Designing a minibinder against a bacterial sulfotransferase family protein

The binder covers a largely hydrophobic surface of this bacterial sulfotransferase family protein, made up of an exposed strand edge near the N-terminus, the helix beside it and the loop that joins them. All structures here are computed, and every call on binding comes from a prediction of the interface, with nothing measured.

Target sequence: MTVRIAMWLGPRNLSIALMRSFEARPDTTVSDEPFYAAYLAASGAIHPLRAETLAAQPSDWRDVVRQITGPAPGDKTVWYQKHMAHHMQPDFGLGWI

Starting design, 67 residues: RLLRFWFRLSGGRLYPVVILRVGNWLVASAHDRPIDDDVDDEDEEEAAERDMRRLADAILDAARALQ

Here is the predicted structure of the unmutated complex.
């Protein structure tokens, strides 16, 4: 059974160091800002590498939810997910948790 | 199942942590202080890495205690 940690962070250096601390554990996989492409698509925000991001990551929040609630990559028993609160849009629900 | 605690960073500052267990999820929030200081010092970065390893261990201990 996989322990899923949805970490909702603000500022920069500690959030990266925390994710890397989890990532260094052999039993742990991490996801870095899994709702970023969905945020870009839903908000229309213009950010560097927008097109590349939308091409490489799920941009429908329901597909993101399907992925992050599904099987953990690599059969890991801990899945740490670094989330940014401002990526969540009004119509993204939290019922998936 | 809600857990709140103050995590002590190197240098004595307190980092507020909130953890909520919902089913098989651990939903957590940890505030950082504002980024108006110049903390790009390599020694301070190394201390932050050590602190975050300690915090990761604390979060996982809490997750197991909340089960």
């Amino acid at each position: 059974m996989t322990v899923r940690i949805a970490m909702w962070l603000g500022p920069r250096n500690l959030s990266i160091a925390l994710m890397r601390s989890f990532e260094a554990r052999p039993d742990t996989t991490v996801s870095d800002e899994p709702f970023y492409a969905a945020y870009l698509a839903a908000s229309g925000a213009i950010h560097p590498l927008r097109a590349e991001t939308l091409a490489a990551q799920p941009s429908d929040w329901r597909d993101v939810v399907r992925q992050i609630t599904g099987p953990a990559p690599g059969d890991k028993t801990v899945w740490y997910q670094k989330h940014m609160a401002h990526h969540m849009q009004p119509d993204f629900g939290l019922g998936w948790i | 199942r809600l857990l709140r605690f103050w995590f002590r960073l190197s240098g004595g500052r307190l980092y507020p942590v909130v953890i909520l267990r919902v089913g098989n999820w651990l939903v957590a929030s940890a505030h950082d202080r504002p980024i108006d200081d110049d903390v790009d010092d390599e020694d301070e970065e190394e201390a932050a890495e050590r602190d975050m390893r300690r915090l990761a261990d604390a979060i996982l201990d809490a997750a197991r205690a909340l089960q």

At the start, binder L26 and A28 in the third strand form backbone hydrogen bonds with target R4, A6 and W8. The binder's helix lies against target L14, A17, L18 and F22. Each mutant is compared with the working design, the best one so far, and residues belong to the binder unless assigned to the target.

We begin with S29->T in the third strand, where the serine only grazes target M7 and W8. Predicted binding is about the same, so the starting design stays. The threonine makes a hydrogen bond to the backbone of target W8, which may merely replace one to water.

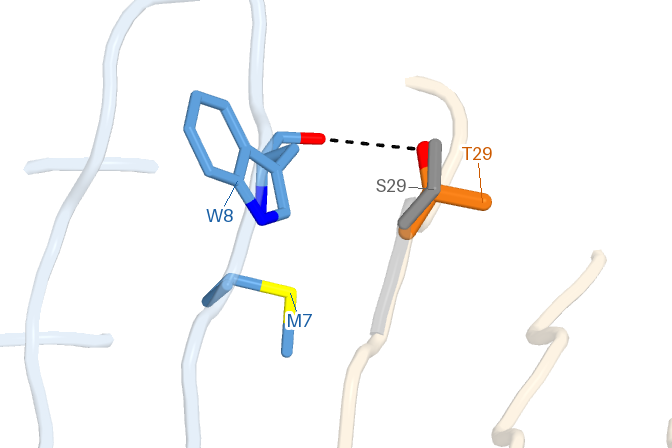
S29->T beside target M7 and W8, with the old side chain gray, the new one orange and target residues blue. Dashes in these pictures mark polar contacts in a single prediction; the description keeps to bonds found in a majority of the models.

I35->S replaces a loop isoleucine that rests against target R12. There is no real shift in predicted binding, and the change is dropped. Serine has no consistent contact with the target, suggesting that the isoleucine contributes little.

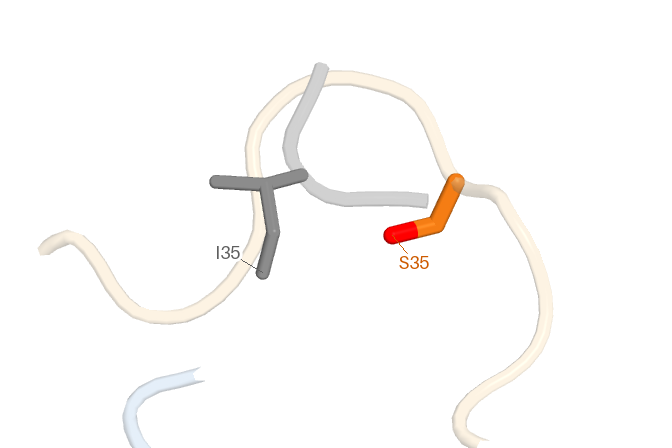
I35->S, with the old binder laid onto the new pose and no target residue near enough to draw.

Next come D32->E and E49->S together. Loop residue D32 brushes target P11 and L14, and helix residue E49 brushes target S21. Predicted binding holds level, and neither is kept. The longer glutamate does lie against target P11 and L14, but a charged tip is probably a poor match for these nonpolar neighbors. S49 remains at the fringe.

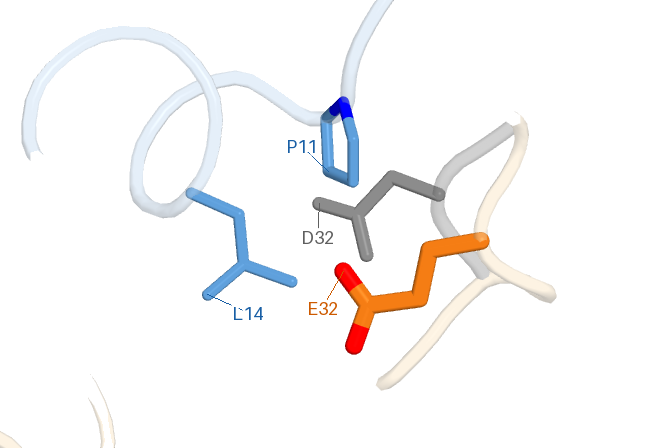
D32->E with target P11 and L14.

W25->F is paired with A56->R. The tryptophan, on the third strand, sits among target R4, A6, I68, T69, Q81, W96 and I97, while the helix alanine touches target F22. Predicted binding is stronger, and this becomes the working design. Phenylalanine fills much the same site without reaching target Q81. R56 lies along target S21, F22 and R25 and hydrogen-bonds to the backbone of that serine, whose backbone bond with R53 gives way to one with M52. The arginine's reach may outweigh having the positive target R25 nearby, though either change could be responsible.

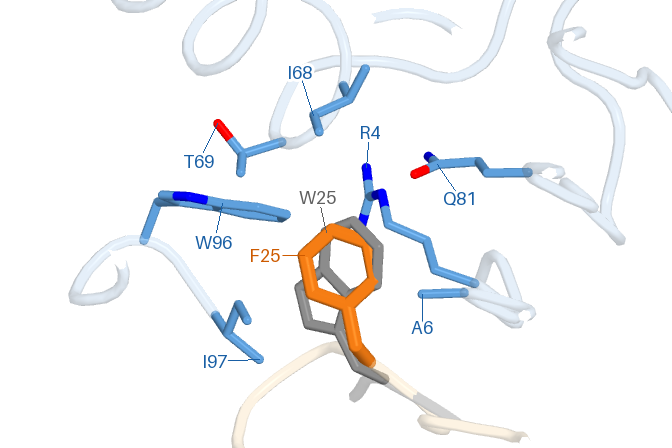
W25->F among target R4, A6, I68, T69, Q81, W96 and I97.

N24->Q lengthens a loop residue that makes only glancing contact with target R4. The result is stronger predicted binding, so Q24 is carried forward. The glutamine also just skims target R4 in this model, and the contacts do not explain the gain.

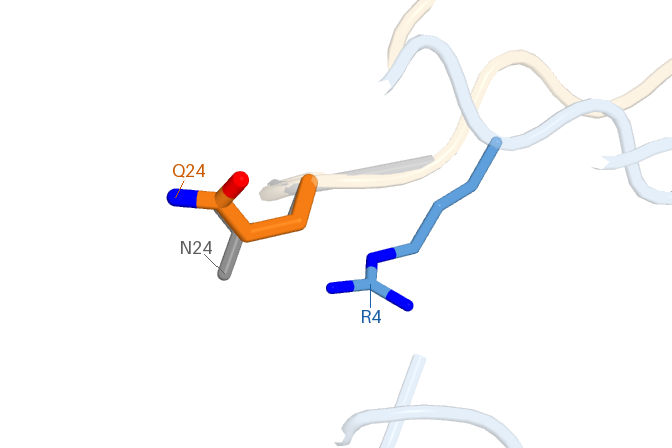
N24->Q next to target R4.

The following mutant combines L26->G and A48->S. Besides its backbone pairing, L26 rests its side chain on target I5, while A48 in the helix scarcely meets target L14. Predicted binding is far weaker, and both are discarded. G26 keeps the backbone hydrogen bonds but has no side chain to cover target I5, and S48 makes no stable contact. Elsewhere L60 loses target F22, and a few new contacts fail to compensate. Glycine is the likelier culprit, since it removes hydrophobic surface and tends to destabilize strands, but it is not tested alone.

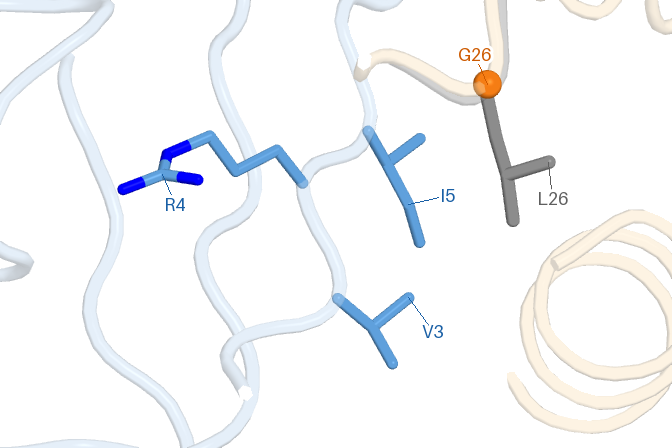
L26->G beside target V3, R4 and I5.

F25->A, D37->L and D57->E arrive together. F25 occupies the site lined by target A6, I68, W96 and their neighbors, while D37 and D57 lightly touch target N13 and R25, respectively. This mutant is predicted to bind much more weakly and is set aside. A25 hardly reaches even target R4, L37 has no steady partner, and L26 loses target I5. E57 forms a salt bridge with target R25. Emptying the aromatic site most likely costs more than one surface ion pair can repay.

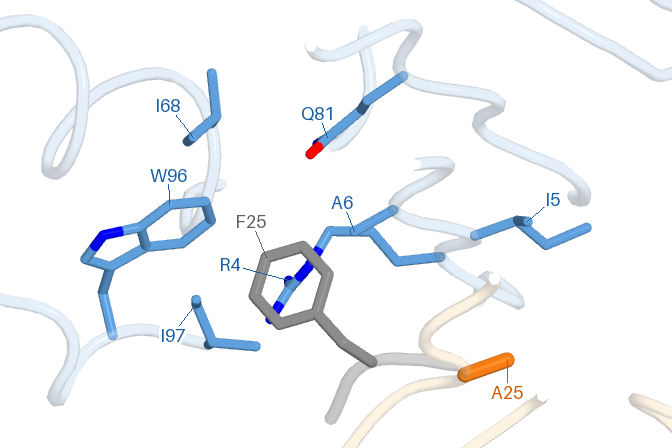
F25->A with target R4, I5, A6, I68, Q81, W96 and I97.

H31->R alters a third-strand histidine that grazes target L9. Predicted binding weakens, so histidine stays. The arginine finds no lasting contact, D32 picks up target R12, and Y15 loses target P11. These small shifts leave the cause unclear.

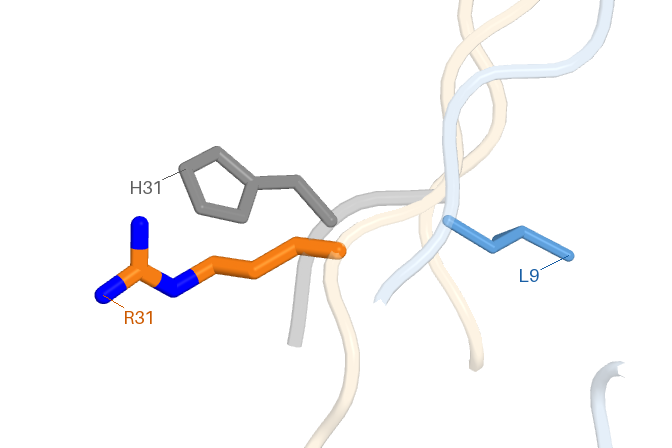
H31->R near target L9.

Another mutant carries G11->D, A47->V and L55->V. Of the old residues, only L55 in the helix has a steady contact, with target L18. Predicted binding is essentially unchanged, and none is adopted. Valine still reaches target L18, and the other two positions stay out of the interface. Loop contacts reshuffle around target P11, N13 and L14. A smaller hydrophobic residue seems tolerable at 55.

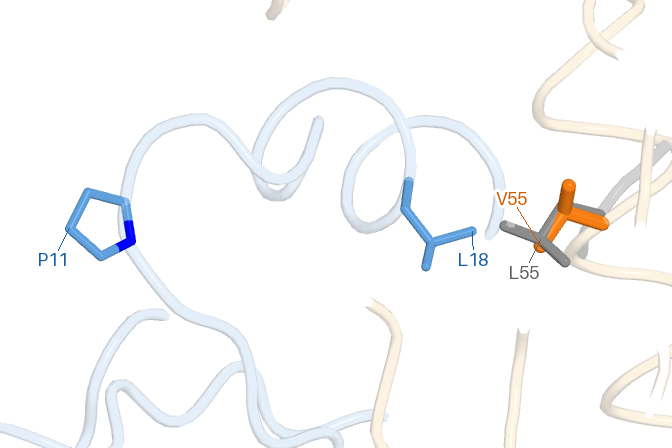
L55->V with target P11 and L18.

Now Y15->N, R56->M and I59->V are combined. Y15, on the second strand, contacts target P11, R56 spans target S21, F22 and R25, and I59 lies on target I5 and F22. Predicted binding falls sharply, and the working design stands. The model cannot place this binder with confidence, so there are no new contacts to interpret. Losing the arginine's hydrogen bond while trimming nearby hydrophobic packing could be too much, but the blame cannot be assigned.

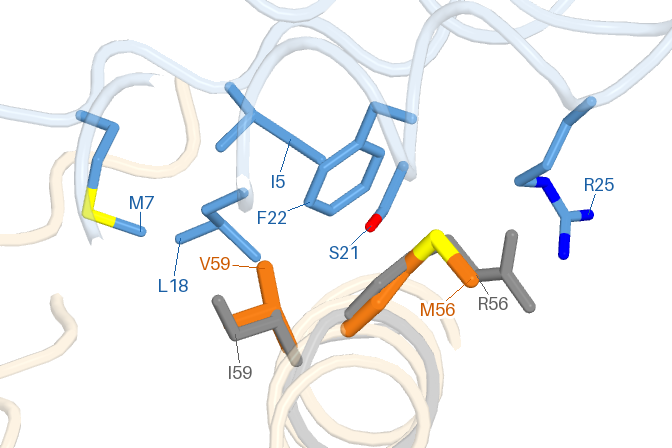
R56->M and I59->V with target I5, M7, L18, S21, F22 and R25.

M52->Y changes a helix methionine nestled against target L14, A17 and L18, with a backbone hydrogen bond to target S21. Far weaker predicted binding follows, and methionine is retained. Tyrosine preserves the hydrogen bond and two of the packing partners but loses target L18. A flexible chain can probably follow this surface where a rigid ring cannot.

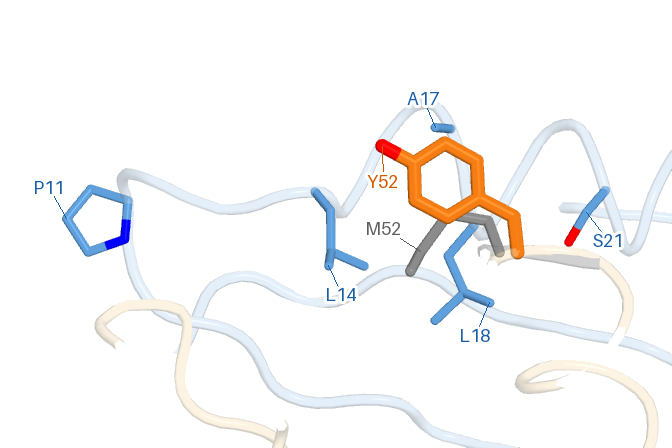
M52->Y with target P11, L14, A17, L18 and S21.

L26->M, E44->N and L55->F are tried as a group. The two leucines cover target I5 and L18, respectively, and E44 in the helix has no regular target contact. Predicted binding strengthens, and all three enter the working design. M26 keeps the strand pairing and target I5, F55 keeps target L18, and N44 stays clear. In addition, I59 reaches target M7 and L18, and D57 forms a salt bridge with target R25. The hydrophobic center may fit more snugly, although no single change can be credited.

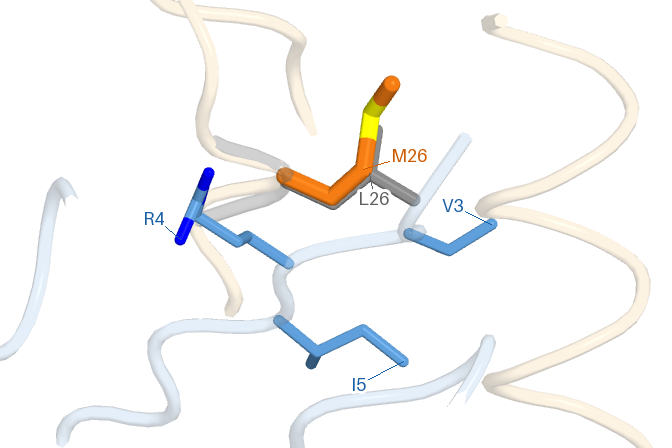
L26->M alongside target V3, R4 and I5.

Then come Y15->V, D32->F and Q67->M. Y15 now rests on target L14, D32 skims target G10 and R12, and the C-terminal Q67 skims target M1, T2 and V3. With these changes predicted binding is stronger, and the mutant takes over as the working design. V15 withdraws from the target, while F32 settles against target L9, R12, L14 and S15, and M67 meets target V3. P34 and D37 gain contact with target R12, and D37 hydrogen-bonds to the backbone of target N13, though the D57 salt bridge goes. The ring plausibly covers nonpolar surface that an acid suits poorly, but the gain belongs to the group.

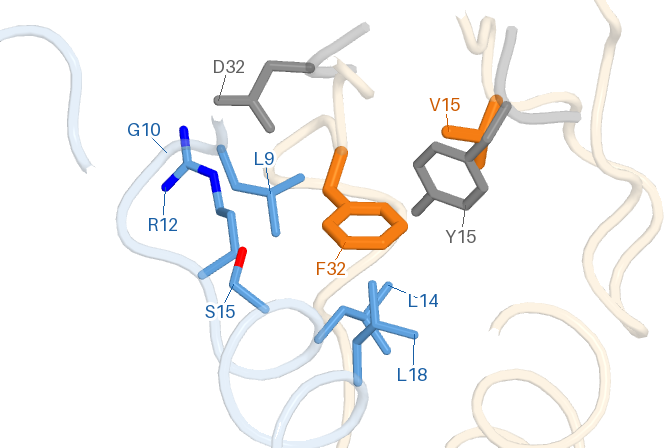
D32->F and Y15->V with target L9, G10, R12, L14, S15 and L18.

S29->E revisits the serine in light contact with target M7 and W8. Predicted binding hardly moves, so serine remains. Glutamate is just as peripheral, and V39 picks up target N13. With threonine also neutral, this position appears permissive.

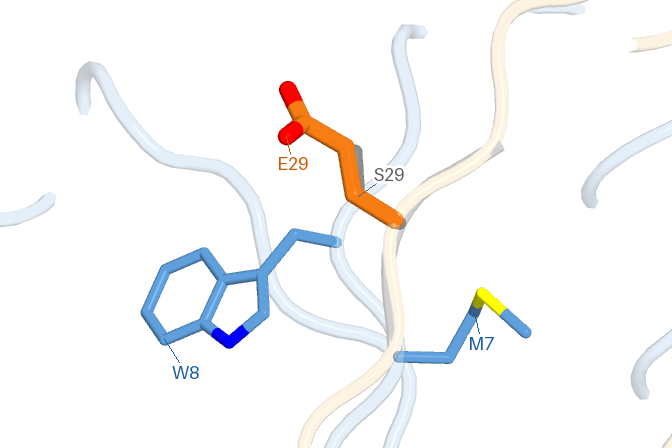
S29->E beside target M7 and W8.

M52->Y is also tested in the current working design, where methionine still contacts target L14, A17, L18 and S21. Predicted binding is much weaker, and the change is rejected. Of those partners, tyrosine keeps only target A17, and F32 loses target L9, R12 and L14. New contacts appear farther along the helix, so the ring may be tilting the binder away from the target loop.

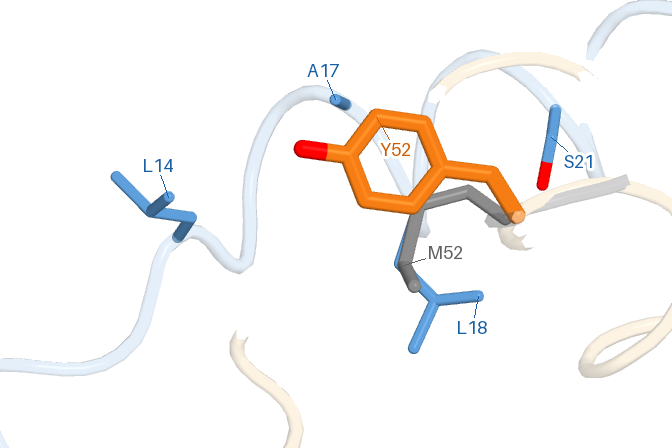
M52->Y with target L14, A17, L18 and S21.

F32->P replaces the ring lying on target L9, R12, L14 and S15. The prediction is for weaker binding, so F32 stays. Proline makes no steady contact, P34 and D37 lose their packing against target R12, and F25 loses target I97. This supports a role for the phenylalanine, although proline may also distort the loop.

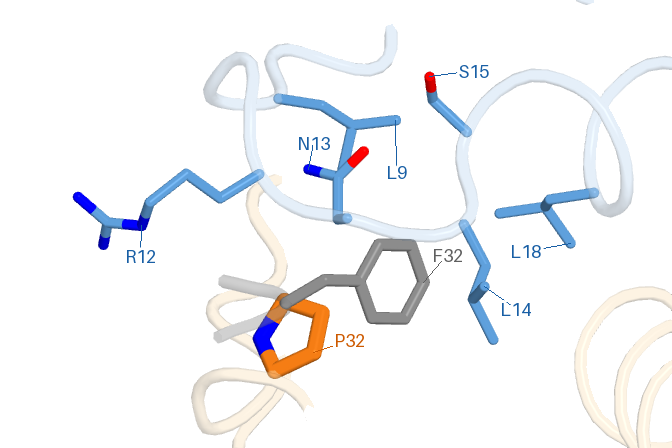
F32->P with target L9, R12, N13, L14, S15 and L18.

The best design overall carries Y15->V, N24->Q, W25->F, L26->M, D32->F, E44->N, L55->F, A56->R and Q67->M. Its predicted binding is far stronger than the starting design's, and its interface is modelled with confidence. In this model Q24 hydrogen-bonds to target R4, a possible clue to its earlier benefit.

Final design: RLLRFWFRLSGGRLVPVVILRVGQFMVASAHFRPIDDDVDDEDNEEAAERDMRRFRDAILDAARALM

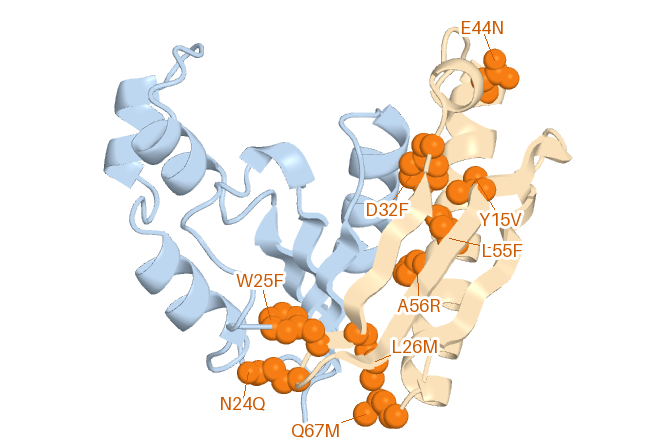
The final complex, with the target pale blue, the binder pale orange and side chains that differ from the start as orange spheres.

For this target, the predictions favor a binder that pairs with the exposed strand through positions 26 and 28 and surrounds that pairing with hydrophobic side chains. They favor an aromatic ring at 25 for the site around target I68 and W96, methionine or leucine at 26 over target I5, and phenylalanine at 32 against the target loop. On the helix, the preferred arrangement has flexible methionine at 52, nonpolar residues at 55, 59 and 60 over target L18 and F22, and arginine at 56 reaching the backbone of target S21. Glutamine is preferred to asparagine at 24.

The predictions argue against tyrosine at 52, proline at 32 and arginine at 31. They also disfavor stripping the side chains from 25 or 26, or changing 15, 56 and 59 together to shorter residues, though that evidence comes from combined changes. Extra polar contacts at the rim, at 29 or 57, show no clear predicted benefit of their own.